# Substitutions in a minibinder against allophanate hydrolase

The target is allophanate hydrolase from Candidatus Rhodobacter lobularis; the sequence used here may represent a single domain of the enzyme. Its binding site spans strands, an adjacent helix and nearby loops, and combines aromatic and aliphatic side chains with several charged ones.

Target sequence: MRQDACAPDYTFHALTVGQVPRPGMLRTTQGAGGAITVELWDMPVTGFGGFMKTIPAPLGIGTITLADGTAVQGFVCEAIACEGAKDITHIADWRKYLAETT

Starting minibinder, 91 residues: SSPTVTFEVIGDEELRLKMEAFIKLIRILDNQQTIARGEAGGEEEKRMKKQIVEDKAELVRLKKALKKESPAGYARFEKAEAEVIAEAAKQ

The two are predicted to dock like this:
Amino acid sequence: MRQDACAPDYTFHALTVGQVPRPGMLRTTQGAGGAITVELWDMPVTGFGGFMKTIPAPLGIGTITLADGTAVQGFVCEAIACEGAKDITHIADWRKYLAETT
Amino acid sequence: SSPTVTFEVIGDEELRLKMEAFIKLIRILDNQQTIARGEAGGEEEKRMKKQIVEDKAELVRLKKALKKESPAGYARFEKAEAEVIAEAAKQ
């Protein structure tokens, strides 16, 4: 695992569709979003299908543009899940958000 | 050497635990298969057996943490785990 940031093209919400908040990243107009802090993992290809079967709604897999312009696959959320959710794009970091929430 | 894909996880604890658990599971199965096929030399086989032991212990820890974090996520992981193991056994 290594830490990085995406391009400033994403909104970021604290999703409340279940019992606990979940980070929701969603692409918006290029340059109009935040550079969200992300964690990168190297997953064996043979495990990816099994992993995919475990992903809960409202999360899905999309293409994420990193700050250096390269692309990876990663978690995004369904746009409807952001309706009524707290916009935390200005925080841009899930672990920082959790630490600030008491 | 097994090919990999770089995958982004934005700090979601359930997804991080599942990602780590799948990484350990696949490495266990790959190492077991290599040993079973006789494809590892003496010192390499010893390293692989040690790695299997360590990965199994870590997988137990990750599954316990996942069950605590998300009972539903744990149940989905166990079903997918069983399918991955069954598919590997067809080799």
């Amino acid at each position: 695992m290594r830490q990085d940031a995406c391009a400033p093209d994403y909104t970021f919400h604290a999703l409340t569709v279940g019992q606990v908040p979940r980070p929701g990243m969603l692409r918006t107009t290029q340059g109009a979003g935040g550079a969200i802090t992300v964690e990168l993992w190297d997953m064996p290809v043979t495990g990816f299908g099994g992993f995919m079967k475990t992903i809960p709604a409202p999360l899905g897999i999309g293409t994420i543009t990193l700050a250096d312009g390269t692309a990876v696959q990663g978690f995004v959320c369904e746009a409807i899940a952001c309706e009524g959710a707290k916009d935390i794009t200005h925080i841009a970091d899930w672990r920082k958000y959790l630490a600030e929430t008491t | 050497s097994s090919p990999t894909v770089t995958f982004e996880v934005i700090g979601d604890e359930e997804l991080r635990l599942k990602m780590e658990a799948f990484i350990k599971l696949i490495r266990i199965l790959d190492n077991q298969q290599t040993i079973a096929r006789g494809e590892a030399g003496g010192e390499e086989e010893k390293r692989m057996k040690k790695q299997i032991v360590e990965d199994k212990a870590e997988l137990v820890r990750l599954k316990k943490a996942l069950k605590k974090e998300s009972p539903a996520g744990y149940a989905r992981f166990e079903k997918a785990e069983a399918e991955v193991i069954a598919e590997a056994a067809k080799q």

All structures and binding effects described here are computed rather than measured. Each variant is compared with its parent, the best design at that point in the series.

## V9I

If the binder undergoes V9I, its complex with the target is predicted to form more readily. In the binder's first strand, both valine and isoleucine pair with the backbone of target Glu39 and rest against target Trp41 and Phe75. The extra methylene plausibly fills this aromatic site better while preserving the β-branching that suits a strand. Binder Ile10 also gains contact with target Gly24, and binder Arg16 forms a salt bridge with target Glu39. V9I is carried forward.

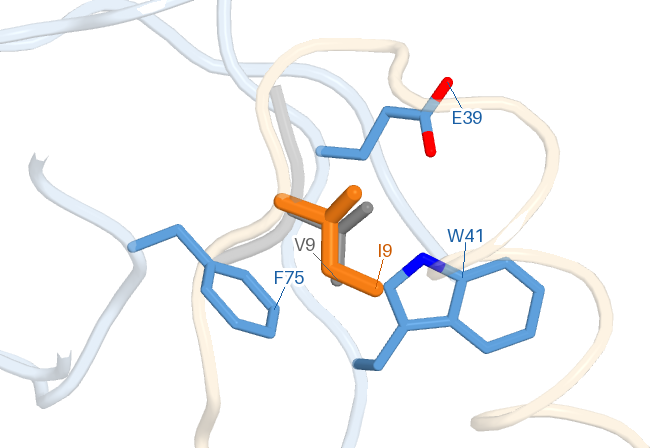
V9I beside target Glu39, Trp41 and Phe75, with the old side chain in gray, the new one in orange and target residues in blue. Here and below, any dashes link polar atoms that lie close in one sampled model; only those that persist from model to model count as bonds in the text.

## V5M

V5M is binding-neutral in the prediction. This strand position keeps its backbone hydrogen bond to target Met43, while its side chain shifts from that residue to target Val45, Phe48 and Gln73. Losses elsewhere may offset the longer reach: binder Thr6 no longer hydrogen-bonds to target Asp42, and binder Phe22 leaves target Met43. The parent is retained.

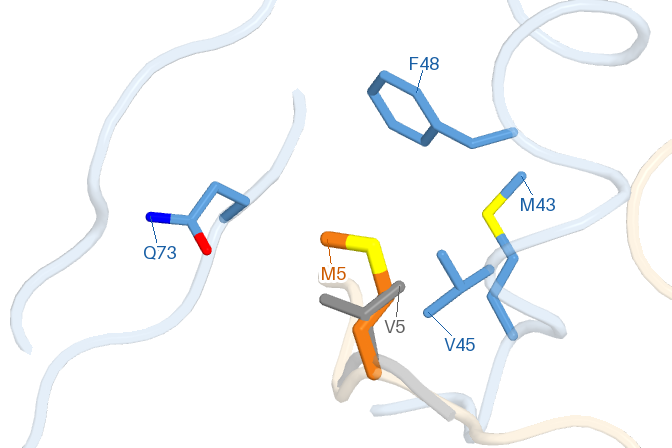
V5M with target Met43, Val45, Phe48 and Gln73.

## P3R

For predicted binding to the target, P3R is essentially inconsequential. Arginine in this N-terminal loop preserves the backbone hydrogen bond to target Val45 but gives up proline's packing against it, suggesting that the backbone matters more here. Binder Arg16 also shifts its packing from target Trp41 to Glu39, and binder Leu15 loses target Leu59. Pro3 stays.

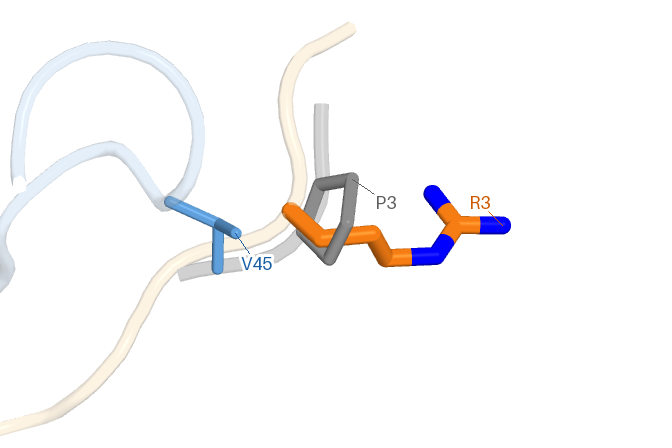
P3R next to target Val45.

## T6F

Consider T6F, which is expected to worsen binding. Thr6, in the binder's strand, lies against target Leu40 and Val72 and hydrogen-bonds to target Asp42. Phenylalanine touches Asp42 and Val72 but loses Leu40 and the hydrogen bond. Replacing a hydroxyl with a bulky nonpolar ring beside a carboxylate is a likely cost. The salt bridge from binder Arg16 to target Glu39 also disappears, and the substitution is dropped.

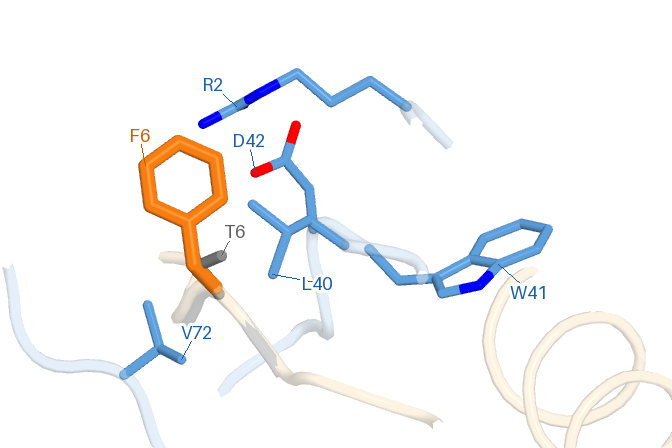
T6F among target Leu40, Trp41, Asp42 and Val72.

## F77Q

F77Q makes modelled binding stronger. The position lies in the binder's third helix, where either side chain only grazes target Thr54. Elsewhere, binder Phe22 loses its contact with that same threonine. These contacts do not explain the improvement. F77Q joins V9I in the parent.

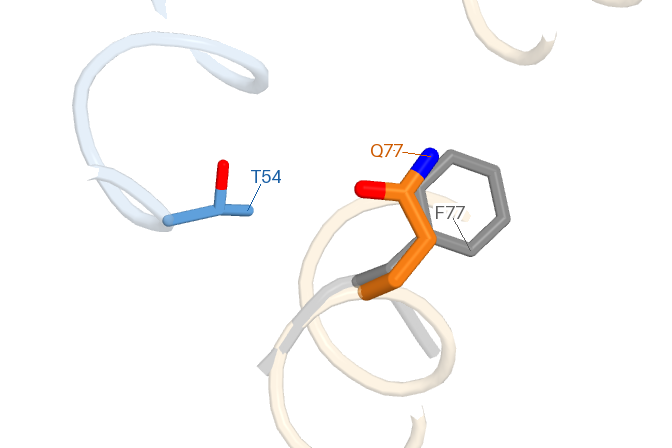
F77Q near target Thr54.

## G11L and M19I

The predicted affinity conferred by G11L with M19I trails that of the parent. Gly11, in the loop after the binder's strand, has little contact with the target, whereas leucine reaches target Glu39, Trp94 and Arg95. In the first helix, Ile19 meets target Trp41, Met43 and Phe51, as methionine does. Binder Ile10 loses target Phe12. The loop may need glycine's flexibility, or β-branching may suit the helix poorly; the pair does not separate these possibilities. Neither substitution is kept.

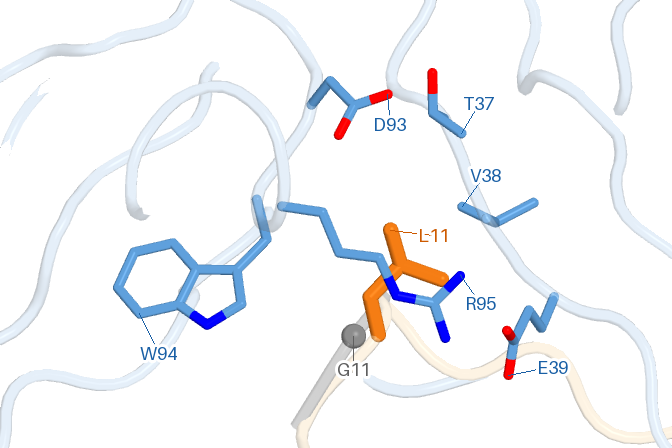
G11L with target Glu39, Trp94 and Arg95.

## T6V and I23E

If the binder undergoes T6V and I23E, the complex is predicted to form far less readily. Val6 retains the strand's packing against target Leu40 and Val72 but lacks the hydroxyl that bonds to target Asp42. In the first helix, Ile23 rests on target Trp41, which glutamate only brushes. The variant thus removes a polar interaction and replaces a hydrophobic contact with a charge, and either could contribute. Both substitutions are discarded.

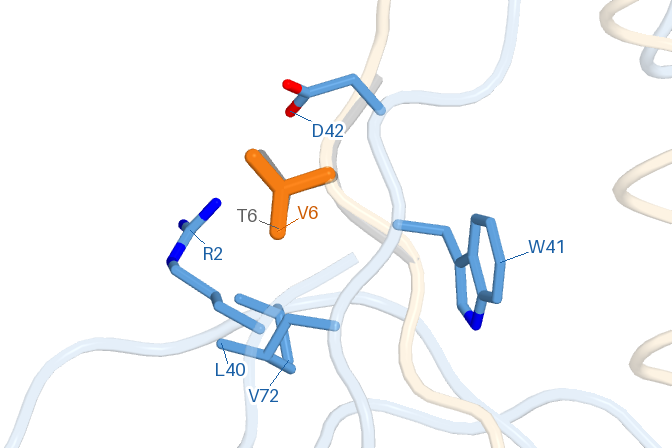
T6V beside target Leu40, Trp41, Asp42 and Val72.

## E13A

E13A is a loss for predicted binding. Glu13, early in the binder's first helix, has only marginal contact with target Arg95, and alanine has no persistent partner. Binder Ile10 also loses target Gly24. Because charges act at a distance, the glutamate may offset repulsion between target Arg95 and binder Arg16. Glu13 is retained.

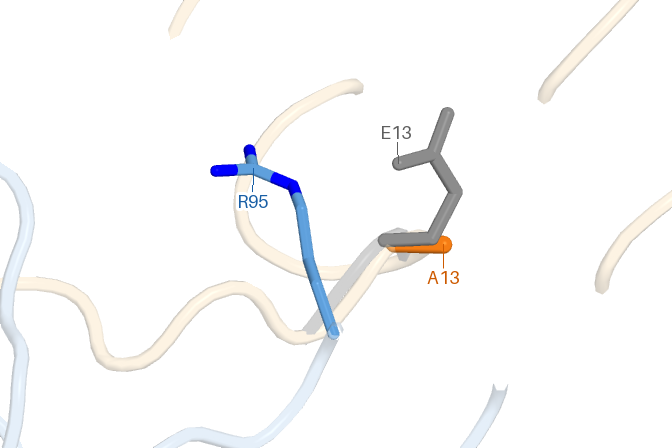
E13A near target Arg95.

## F22W

For binding to the target, F22W is computed to be of little consequence. Both aromatic side chains project from the first helix onto target Met43, Gly50 and Phe51, so the larger indole appears to fit without finding new partners. Binder Ile10 loses contact with target Phe12. The parent is unchanged.

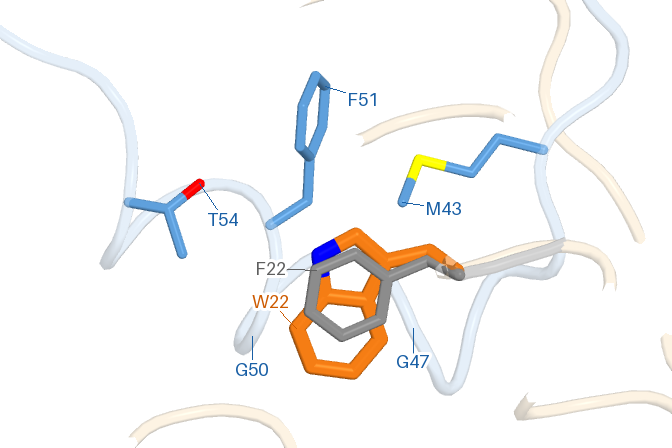
F22W with target Met43, Gly50 and Phe51.

## I26Y

Consider I26Y, which greatly worsens modelled binding. Ile26, further along the first helix, sits against target Pro44 and Gly47. Tyrosine keeps Gly47 but exchanges Pro44 for target Thr46, hydrogen-bonding to its backbone. Binder Phe22 regains target Thr54, while binder Thr4 and Ala80 separate from target Asp42 and Gly50, respectively. The long ring may disturb how the binder seats, at a cost the new hydrogen bond cannot repay. Ile26 stays.

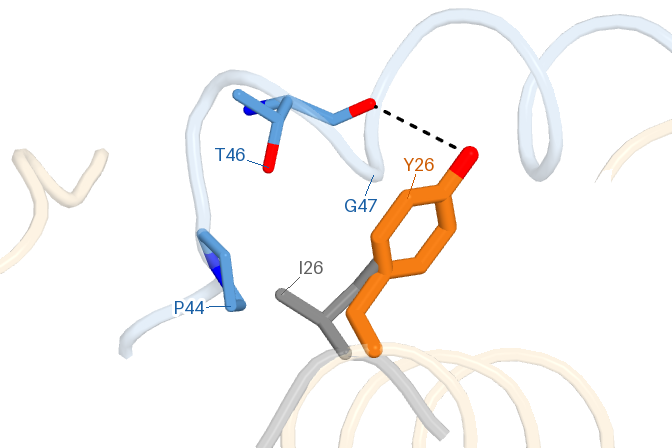
I26Y against target Pro44, Thr46 and Gly47.

## E8D and G11T

Together, E8D and G11T make predicted binding weaker. Glu8, in the binder's strand, extends across target Val38, Leu40, Ile64 and Gly74, and its side chain hydrogen-bonds to the backbone of target Phe75. The shorter aspartate keeps the main-chain pairing but loses that side-chain bond, along with Leu40 and Ile64. Thr11 adds a loop contact with target Glu39, while neighboring binder Ile10 loses target Phe12 and Gly24. Reduced reach and an altered loop are both plausible causes. Neither substitution is carried forward.

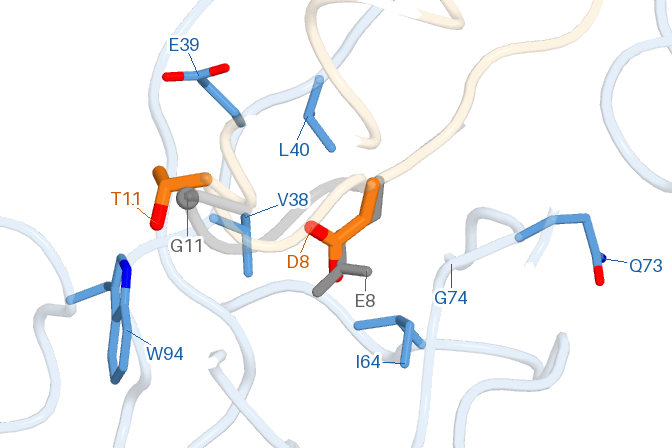
E8D and G11T with target Val38, Glu39, Leu40, Ile64 and Gly74.

## M19L

The computed affinity conferred by M19L exceeds that of the parent. Met19 points from the first helix toward target Trp41, Met43 and Phe51, and leucine keeps only the aromatic partners in this model. The gain therefore involves no added contact. Leucine favors helices and has less flexibility to lose on binding, which may suit this hydrophobic patch. M19L enters the parent alongside V9I and F77Q.

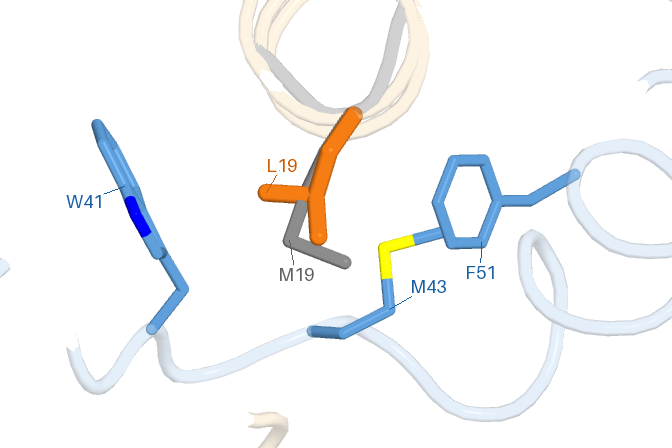
M19L among target Trp41, Met43 and Phe51.

## I23E

If the binder undergoes I23E alone, the complex is expected to form less readily. In this parent, helical Ile23 only skims the target from Trp41 to Pro44. Glutamate settles against Pro44, but binder Arg16 loses its salt bridge with target Glu39. A carboxylate may be unwelcome so close to nonpolar groups and to target Asp42. This suggests that I23E contributes to the earlier loss with T6V, although the parents differ. Ile23 is retained.

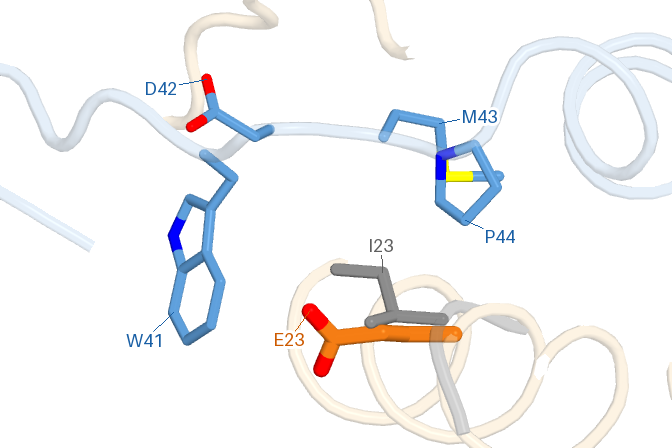
I23E beside target Trp41, Asp42, Met43 and Pro44.

## F22Y

F22Y is a large loss for predicted binding. Binder Phe22 covers target Met43, Gly50 and Phe51. Tyrosine exchanges Gly50 for target Gly47 and Phe48 and hydrogen-bonds to their backbone. Binder Phe7 gains target Met43, but binder Val5, Lys18 and Ile26 lose packing against target Met43, Phe51 and Gly47, respectively. Since tryptophan is tolerated, bulk alone is an unlikely cause; burying a hydroxyl at the ring's tip may carry a desolvation cost and displace neighbors. Phe22 stays.

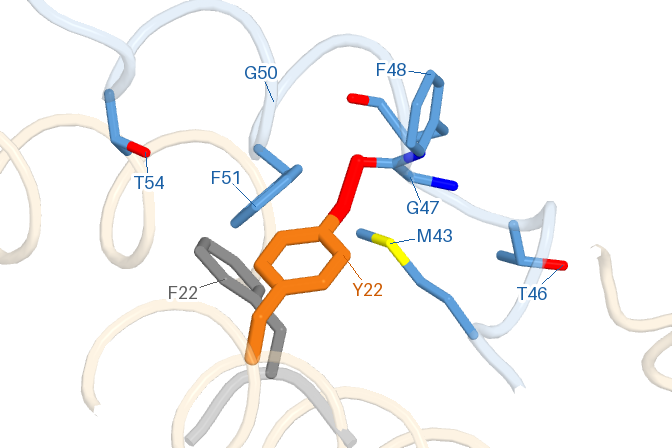
F22Y with target Met43, Gly47, Phe48, Gly50 and Phe51.

## E14D and L15I

For binding to the target, E14D with L15I is predicted to be beneficial. Both positions lie early in the first helix and keep their partners: Asp14 forms the salt bridge with target Arg22, and Ile15 lies against target Leu59 and Phe75. Binder Ile10 trades target Gly24 for Trp94, binder Arg76 gains a hydrogen bond to the backbone of target Lys53, and binder Thr6 loses target Leu40. A subtle change in fit may be responsible, but this variant cannot assign it to either substitution. Both are carried forward.

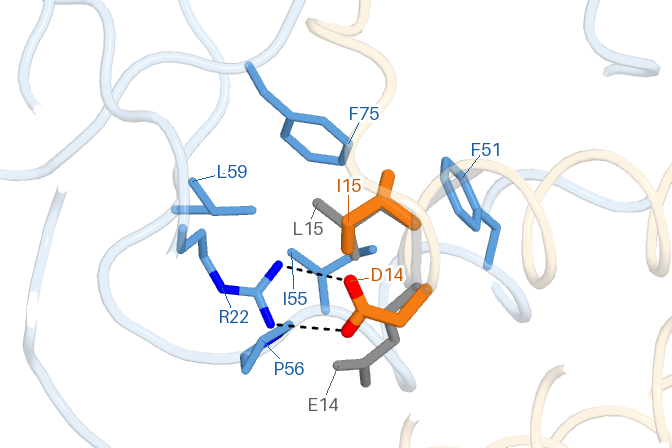
E14D and L15I with target Arg22, Leu59 and Phe75.

## V5M in the Asp14/Ile15 parent

Consider V5M again, which leaves modelled binding about where it is. Val5 now contributes only its backbone hydrogen bond to target Met43. Methionine once more adds target Val45, Phe48 and Gln73, and binder Thr6 once more loses its hydrogen bond to target Asp42. The repetition is consistent with an even trade. The parent is retained.

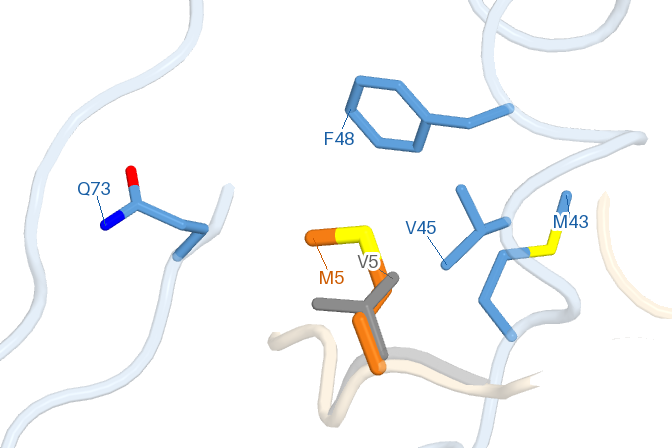
V5M beside target Met43, Val45, Phe48 and Gln73.

## I15L

I15L makes predicted binding weaker. Restoring leucine while keeping Asp14 isolates binder position 15 and supports a contribution from isoleucine to the paired gain. Both isomers touch target Leu59 and Phe75, but the reversion removes the contact between binder Ile10 and target Trp94. The position of the side-chain branch may therefore influence how the adjacent loop sits. Ile15 is kept.

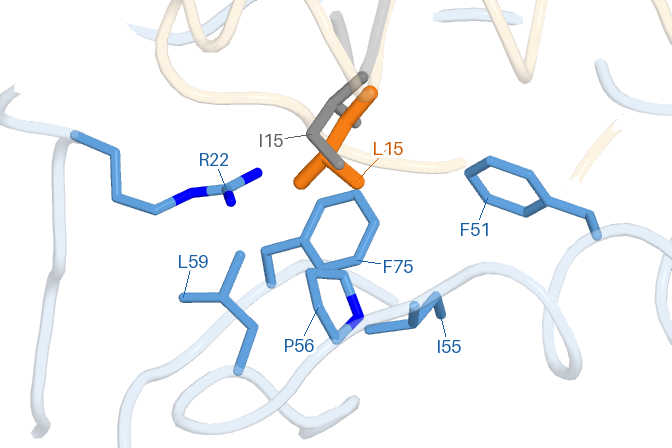
I15L with target Phe51, Leu59 and Phe75.

## F22W in the Asp14/Ile15 parent

The expected affinity conferred by F22W roughly equals that of the parent. Tryptophan preserves the helix's contacts with target Met43, Gly50 and Phe51 but loses target Thr54, and binder Ala80 separates from target Gly50. The site again appears to accept a larger aromatic group without rewarding it. Phe22 is retained.

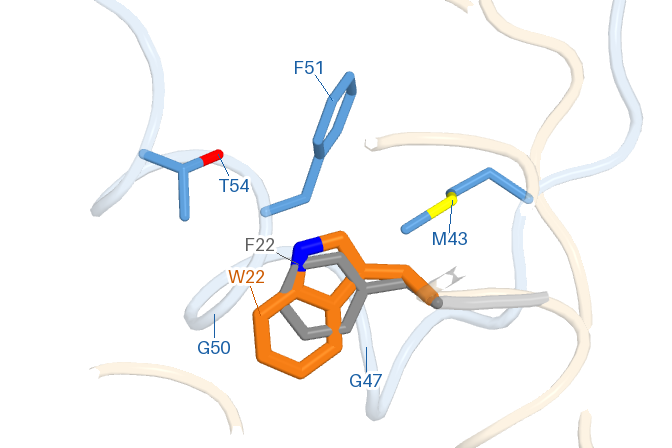
F22W among target Met43, Gly50, Phe51 and Thr54.

## Final design: V9I, E14D, L15I, M19L and F77Q

The best design of the series carries these five substitutions. Its predicted binding is far better than that of the starting design, and its interface is modelled with confidence.

Final sequence: SSPTVTFEIIGDEDIRLKLEAFIKLIRILDNQQTIARGEAGGEEEKRMKKQIVEDKAELVRLKKALKKESPAGYARQEKAEAEVIAEAAKQ

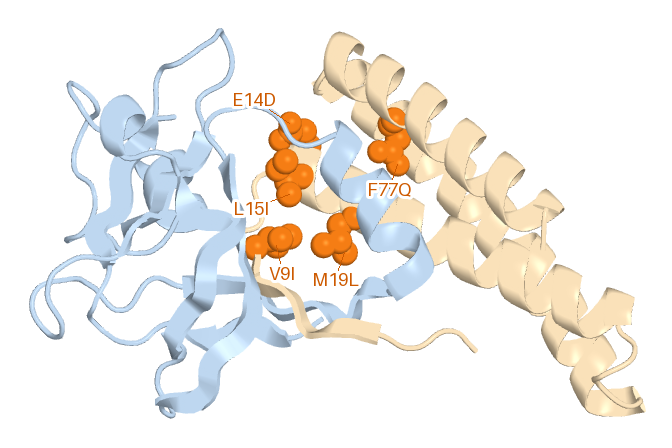
The final complex, with the target in pale blue, the binder in pale orange and side chains that differ from the start as orange spheres.

## What the predictions favor

The predictions favor a binder that combines backbone pairing with a closely fitted hydrophobic helix face. Binder positions 3, 5, 7 and 9 pair with target Val45, Met43, Trp41 and Glu39. Positions 3 and 5 tolerate the alternatives tested, whereas position 9 prefers isoleucine to valine. Binder Phe7 and Ile10 pack broadly, although neither is varied. Small, hydrogen-bonding Thr6 is preferred to phenylalanine. Long Glu8 and flexible Gly11 also appear worth keeping, on evidence from paired substitutions only.

On the binder's first helix, the favored residues are isoleucine at 15, leucine at 19, phenylalanine or tryptophan at 22, and isoleucine at 23 and 26. Together they cover the target surface around Trp41, Met43, Phe51 and Phe75. Around this core, binder Asp12 and Asp14 pair with target Arg22, binder Arg16 with target Glu39, and binder Glu83 with target Lys53. Glutamate at binder position 13 and glutamine at 77 are favored despite little direct contact.

The predictions disfavor glutamate at binder position 23 and especially tyrosine at 22 or 26, where new hydrogen bonds to the target backbone come with lost packing elsewhere. At this site, they generally reward small adjustments of aliphatic shape over larger aromatic side chains.